# Side-chain swaps in a minibinder against an acyl carrier protein phosphodiesterase

The target is an acyl carrier protein phosphodiesterase from Mariniphaga sp., possibly one domain of the full protein.

Target sequence: MNFLAHIYLSGEDEGLKIGNFIGDYVKGKGYLDYPGNISKGIILHRYIDSFTDSHPMVKAAMQPLRPGYGRYSGIVVDIIFDHFLAKYWDNFSSHQLHDFIHNAHVVFLSNFRLLPWRVKQFLPFLIQNRRLASYSSKKGVRRALVLMSKYTSLPSKADFAIQVLEKDEALLQEYFYSFMKDIVLYVENEFSIEVSKPSAQPMPA

Starting binder: MSKPLANEILRELQELAEGVRRDIPDFAREVKRDGGITLQDQRNHAEFSAAQFSAIGAAKAYVRRLGQ

In silico complex, binder last:
């Protein structure tokens, strides 16, 4: 799962959101250096990644991406699933997506001193480009993949990824919803988290 | 956001910018250690550093608005 899903699966606790956001940058027992629920949020991040990597729907979603991305297919699935989460946000939360993301930015900035160096470097980009909200469109997904291929070892295959997403959208979306049902139950049971739920009231057209 | 907290974050963002500036020469040494330096590797890092300064500036503007 990528940043949006990790923040979403943290529930409302600010410490869990911070820990989940920074989790890739805190190795081994480094989580013990963080106060309260930030430490727990780092552990939550690791459990989410382990659950995701072993999930049959995630493995199925990787298959059409393997010809272009090989061992990096899981990273691309993570972005595609964040795309579906952003696109269908009203099915997952009663908060407006923009307000949810704004709150996350404020939480991370308010705790900026605690963030690892690499996260301090990344956070300004995430805020400037409204990266988390931009995932709701295929154009935003394409841009994210292009930027990742410039600054990481991700293959430069954004056009291929978008072709797969367009061709297999219904199937990938089905895998996403099945996976999200399972991981929400998993984190709620394992961490006693209450993940946000959709509004019962329909939105006006 | 309180004004004192916003000012603390602005100081942290300025320190980030200074740290990024110091990392520019260290990057060249690290790329060489990891298998040599290409011209494309140097251009990618220069573009990234310039983008970092721009993003830090935007983050400062955002924090100033939050502290009003």
């Amino acid at each position: 799962m990528n940043f949006l899903a990790h923040i979403y699966l943290s529930g409302e606790d600010e410490g869990l959101k911070i820990g989940n956001f920074i989790g890739d940058y805190v190795k081994g027992k480094g989580y013990l250096d963080y106060p309260g629920n930030i430490s727990k949020g780092i552990i939550l991040h690791r459990y989410i990644d382990s659950f995701t990597d072993s999930h049959p729907m995630v493995k199925a979603a990787m298959q059409p991406l393997r010809p272009g991305y090989g061992r990096y297919s899981g990273i691309v699935v993570d972005i595609i699933f964040d795309h579906f989460l952003a696109k269908y946000w009203d099915n997952f939360s009663s908060h407006q997506l923009h307000d949810f993301i704004h709150n996350a930015h404020v939480v991370f900035l308010s705790n900026f001193r605690l963030l690892p160096w690499r996260v301090k470097q990344f956070l300004p980009f995430l805020i400037q480009n409204r990266r988390l909200a931009s995932y709701s469109s295929k154009k935003g997904v394409r841009r994210a993949l292009v930027l990742m291929s410039k600054y990481t070892s991700l293959p430069s295959k954004a056009d291929f990824a978008i072709q797969v997403l367009e061709k297999d959208e219904a199937l990938l979306q089905e895998y996403f919803y099945s996976f999200m049902k399972d991981i929400v139950l998993y984190v709620e049971n394992e961490f006693s988290i209450e993940v946000s739920k959709p509004s019962a009231q329909p939105m006006p057209a | 956001m309180s004004k004192p907290l916003a000012n603390e974050i602005l100081r942290e963002l300025q320190e980030l910018a200074e740290g990024v500036r110091r990392d520019i020469p260290d990057f060249a040494r690290e790329v060489k250690r990891d298998g040599g330096i290409t011209l494309q590797d140097q251009r990618n890092h220069a573009e990234f550093s310039a983008a970092q300064f721009s993003a830090i500036g935007a983050a400062k503007a955002y924090v100033r608005r939050l502290g009003q």

The site is a mostly helical surface running roughly from target H102 to Y151, mixing hydrophobic and basic side chains. The 68-residue binder meets it with two helices, and any residue numbered above 68 is the target's. All structures and binding outcomes here are computed, not measured. Each design is built on and compared with the baseline, the best sequence up to that point.

## 1. E12Q, L16V, G35P

With these swaps installed, the binder is predicted to be superior to the starting sequence, and it becomes the baseline. Q12 stays against F112 and R113 but gives up the salt bridge to K120. The shorter, branched V16 keeps W117 and Q121 and trades K120 for F112, a plausible hydrophobic partner. P35 sits in a loop off the interface, which proline may stiffen. No swap can be credited individually.

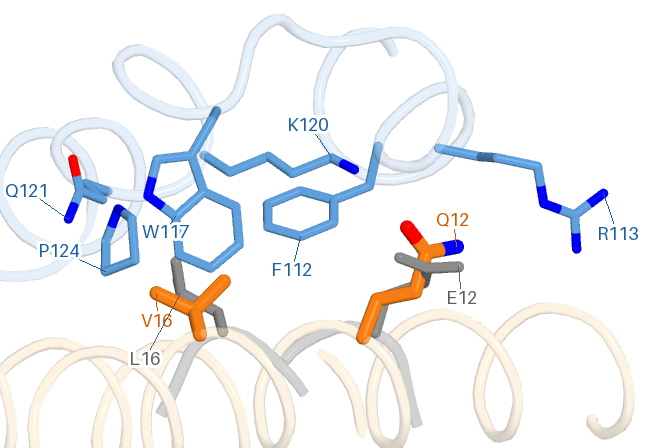
L16V and E12Q near target F112, R113, W117 and K120, with old side chains gray, new ones orange and target residues blue. Only one of the repeated predictions is pictured each time, with dashes for its possible hydrogen bonds; the text goes by what most predictions agree on, which may be fewer bonds.

## 2. E15T, E47N, F48V, A55G

If tested, this design should come out far behind the baseline. The binder moves on the target. N47 replaces a salt bridge to K150 with a backbone hydrogen bond and a contact with Y151. V48, G55 and the unchanged Q52 all lose F125, and G55 also leaves P124. Uncovering this hydrophobic patch probably costs binding, and glycine may weaken the helix. Position 15 only grazes W117 either way.

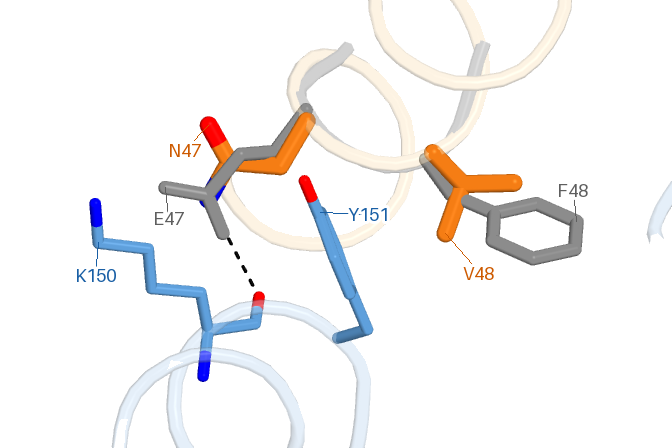
E47N and F48V by target K150 and Y151, with the old binder laid onto the new pose.

## 3. E30A, F48R, Q52L, Y62V

The prediction for this set is unfavorable. Binder Y62 hydrogen-bonds to H102 and lies against H105, L109 and I127, whereas the small V62 reaches only L109. R48 keeps Y151 but loses F125, which L52 merely brushes. Position 30 is off the interface. Removing two aromatic rings from largely hydrophobic surroundings is a likely cause.

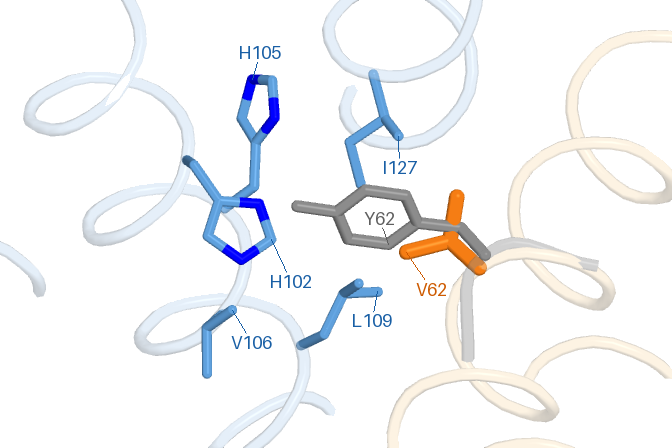
Y62V among target H102, H105, L109 and I127.

## 4. Q12M, I56Y, A58Y, Y62S

This variant shows much poorer predicted binding. It has no reliable placement on the target, so its new contacts are unknown. In the baseline, I56 touches P124 and A58 touches Q128, where tyrosines may be too bulky. Serine is probably too short to replace Y62, and M12 lacks the polar end of Q12.

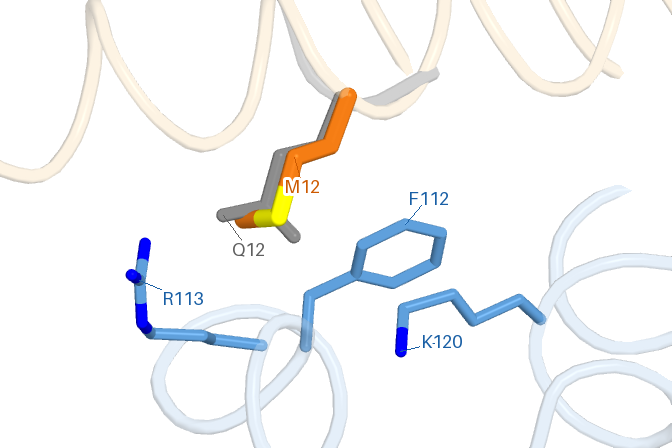
Q12M near target F112, R113 and K120.

## 5. M1V, G19F, V63L

If we introduce these swaps, we expect looser binding. F19 gains a contact with W117, which glycine hardly reached. However, V1 only skims S110, where methionine rested, and L63 loses the contact V63 made with L109. A longer hydrophobic side chain does not necessarily reach its partner better, since its branching also matters.

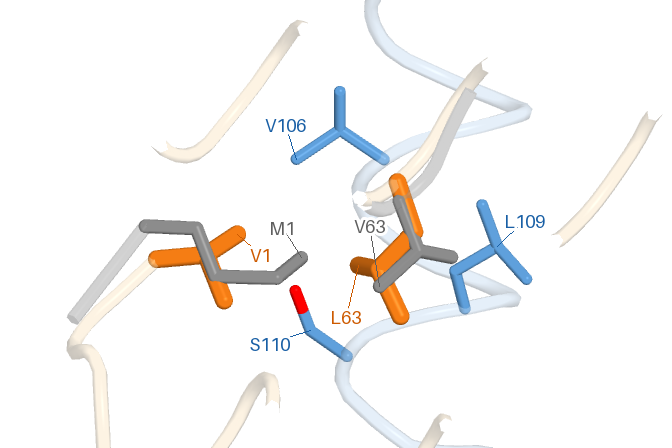
M1V and V63L near target V106, L109 and S110.

## 6. L13W, Q14E, E18D, E47D

With these swaps installed, the binder is predicted to be superior, and all four carry into the new baseline. Binder L13 touched only F112. W13 spreads across L109, F112, L123, P124 and I127 and hydrogen-bonds to the K120 backbone. Tryptophan suits such a hollow, offering a broad nonpolar face and a ring NH donor.

D47 keeps the K150 salt bridge and also nestles against that lysine, while positions 14 and 18 stay off the target. Binder A59 gains I127, although Q12 loses R113 and V16 loses F112. W13 is the likeliest source of the gain, but it is not tested alone.

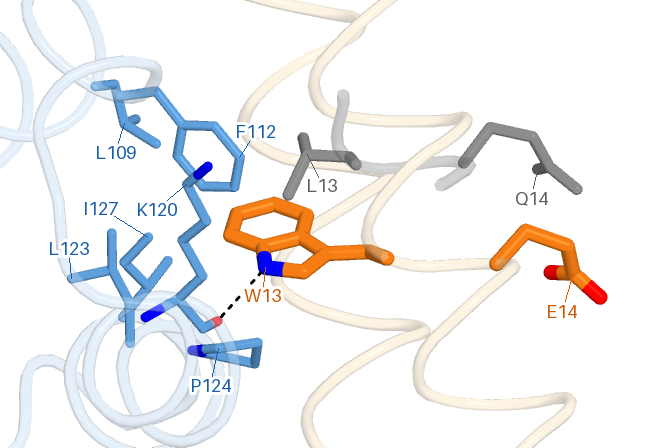
L13W and Q14E, with target L109, F112, K120, L123, P124 and I127.

## 7. E8F, N44A, A55V, Y62F

This design should come out far behind the baseline. F8 gains F112 and R113, but F62, lacking the hydroxyl, loses the H102 hydrogen bond and the H105 contact. A44 leaves K150 and V55 leaves P124. The D47 salt bridge, the Q12 hydrogen bond to K120 and the F48 contact with F125 also disappear, suggesting a disturbance across the interface.

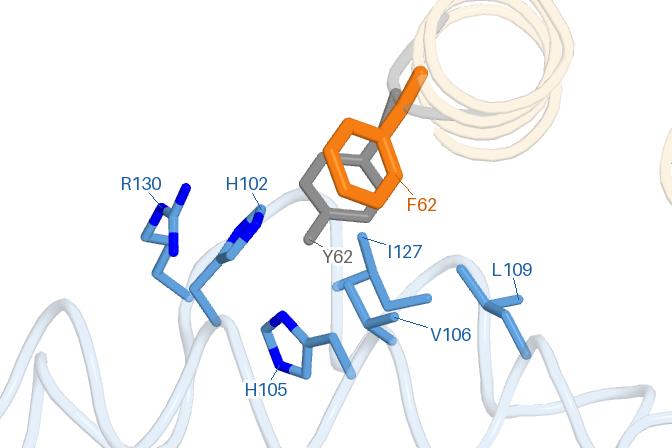
Y62F beside target H102, H105, L109 and I127.

## 8. I9V, V16I, A51E, Y62K

These swaps are computed to be unfavorable. K62 hydrogen-bonds to H105 but abandons H102, L109 and I127. The shorter V9 also loses L109, and binder L66 lets go of V106. E51 brings a charge to hydrophobic F125 and makes little contact. I16 adds K120, which apparently cannot offset the lost nonpolar cover.

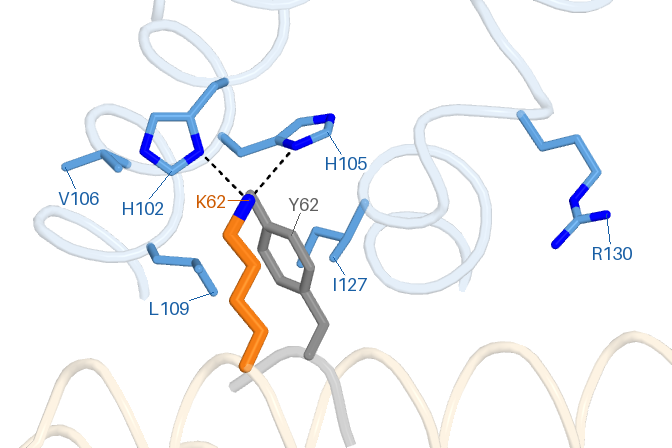
Y62K beside target H102, H105, L109 and I127.

## 9. M1I, Q12E, A51T, I56L

This variant shows much poorer binding in the model. E12 turns the hydrogen bond to K120 into a salt bridge, and position 1 moves from L109 to S110. T51 and L56 keep their predecessors' partners, F125 and P124. These modest changes do not explain so large a drop.

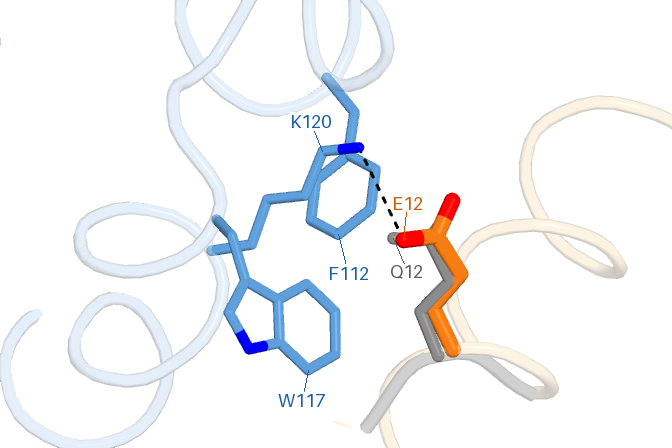
Q12E near target F112, W117 and K120.

## 10. Q12E, W13L, S54Q

If we introduce these swaps, the predicted result is looser binding. L13 falls back to F112 alone, giving up the rest of the hollow and the backbone hydrogen bond. Q54 loses the hydrogen bond serine made to Q128, and binder A59 loses I127. E12 forms a salt bridge with K120 and V16 gains F112 and K120, without rescuing the design. This supports a role for W13, though the accompanying swaps prevent a clean test.

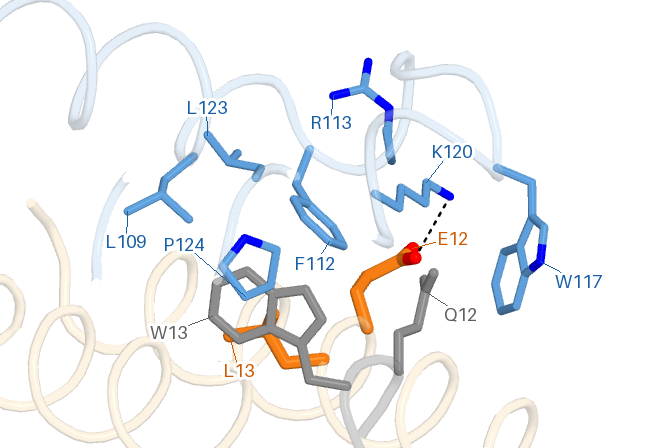
W13L and Q12E, with target L109, F112, K120, L123 and P124.

## 11. F48Y, A51Y, Q52M

With these swaps installed, the binder is predicted to be greatly inferior. Y48 holds Y151 but loses F125, as valine and arginine did at this position. Y51 and M52 both still touch F125, and farther away binder W13 loses I127. Extra bulk around F125 may push the helix out of its close fit.

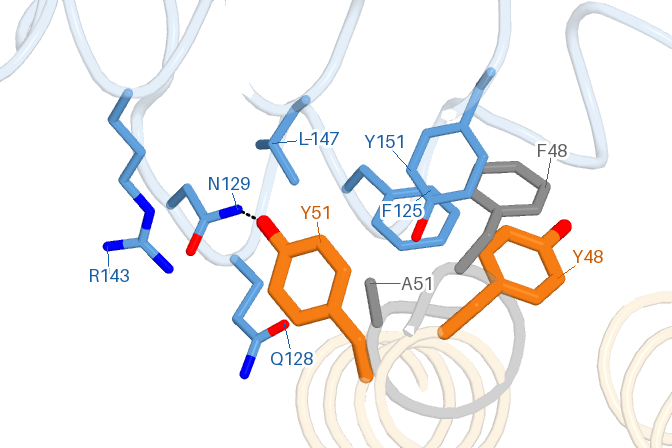
F48Y and A51Y around target F125, L147 and Y151.

## 12. E15Q, N44S, I56V

If tested, this design should fall far behind the baseline. Q15 only grazes W117, where glutamate rested, and the shorter S44 hardly reaches K150. V56 still touches P124, and binder L5 gains R113. The weakened edge contacts may contribute, but the size of the loss is unexplained.

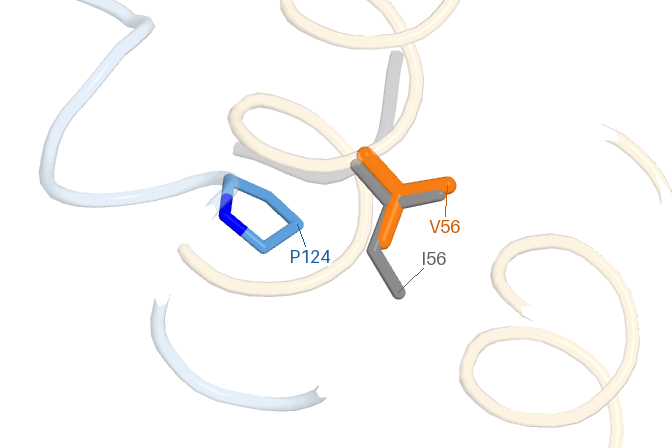
I56V next to target P124.

## 13. E8R, V16L, A55H, Y62R

The prediction here is strongly unfavorable. The model cannot settle on a bound arrangement, so only the old contacts offer clues. H55 needs far more room than the alanine tucked against P124, F125 and Q128. R62 puts a charge where a ring covered L109 and I127, and R8 may repel R113. L16 lengthens a side chain beside W117 and Q121.

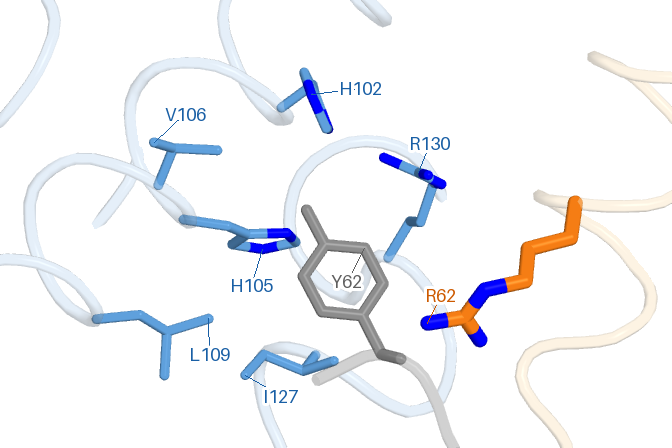
Y62R near target H102, H105, L109 and I127, with the variant laid onto the earlier design's pose.

## 14. I9V, Q12E, S54Q, Y62H

This variant shows far poorer predicted binding. H62 retains only I127, so a smaller polar ring does not reproduce tyrosine's contacts. V9 again loses L109, and Q54 again loses the Q128 hydrogen bond. Binder W13 and A59 leave I127, and A58 leaves Q128. E12 pairs with K120, but that seems small compensation.

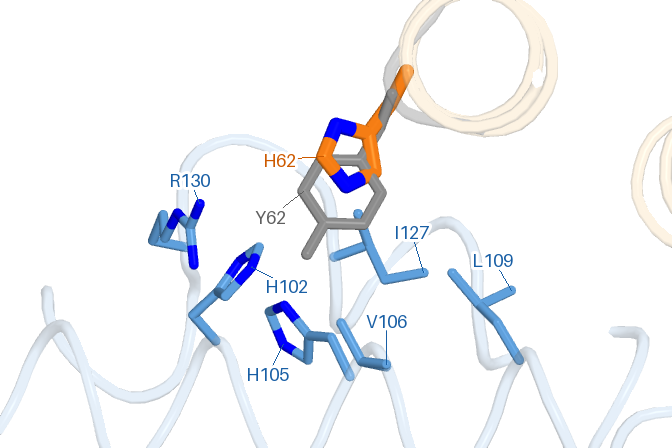
Y62H beside target H102, H105, L109 and I127.

## 15. E8A, I9V, V16L, A50I

If we introduce these swaps, we expect much looser binding. L16 adds K120 and I50 newly reaches L147, but the binder shifts and D47 loses its K150 salt bridge. V9 drops L109, and A8 gives up a faint contact with R113. The new contacts may come at the expense of the original fit.

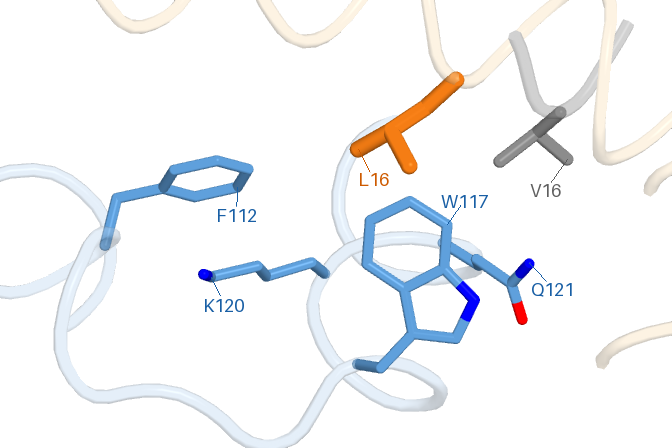
V16L among target F112, W117, K120 and Q121.

## 16. E8D, D47F, A55I

With these swaps installed, the binder is predicted to be far inferior. F47 cannot form a salt bridge with K150 and lies against R131 instead. I55 loses P124 and F125, hydrogen-bonding to Q128 through its backbone, and D8 is off the target. The binder is displaced, losing the contacts of Q12 with K120, V16 with W117 and F48 with Y151, while touching new target residues D24, I75 and T152. Lost charge pairing and crowding at position 55 are both plausible causes.

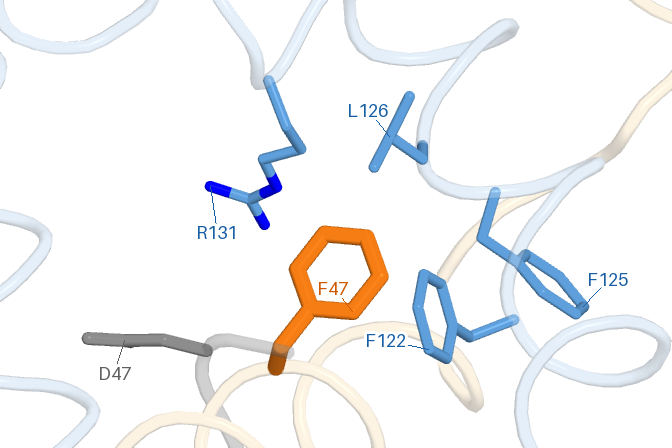
D47F with target F122, F125, L126 and R131, the old binder laid onto the new pose.

## What the predictions favor

Design 6 is the best overall, carrying E12Q, L13W, Q14E, L16V, E18D, G35P and E47D. It has a confidently modelled interface and is predicted to bind far better than the starting sequence.

Final binder: MSKPLANEILRQWEEVADGVRRDIPDFAREVKRDPGITLQDQRNHADFSAAQFSAIGAAKAYVRRLGQ

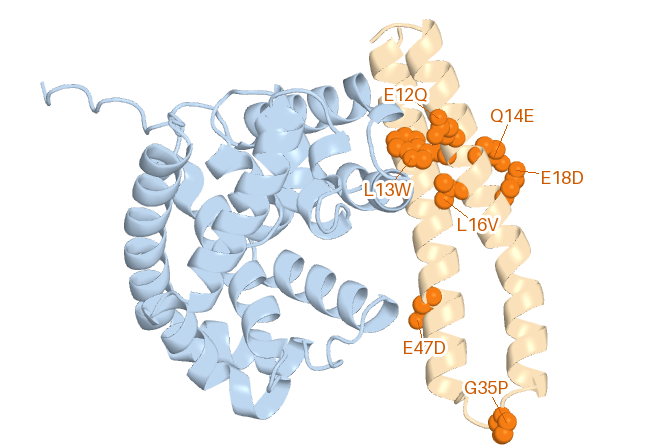
The final complex, with the target pale blue, the binder pale orange and side chains that differ from the start as orange spheres.

Because swaps come in groups, these preferences are inferences. On the binder's first helix, the predictions favor tryptophan at 13, filling the hollow between target L109, F112, L123, P124 and I127 and bonding to the K120 backbone. Around it they favor I9 against L109, a compact V16 by W117, and neutral Q12. Every design that restores E12 is predicted to bind worse despite its salt bridge.

On the second helix, they favor tyrosine at 62, whose ring covers L109 and I127 and whose hydroxyl can reach H102. F48 spans F125 and Y151, and alanines at 51, 55, 58 and 59 appear to let the helix sit close, with I56 against P124 and V63 against L109. The preferred polar contacts are S54 with Q128, and N44 and an acidic residue at 47 with K150.

The predictions argue against replacing W13, F48 or Y62, putting glycine or anything larger than alanine at 55, adding bulk or charge against F125, and removing the acid opposite K150.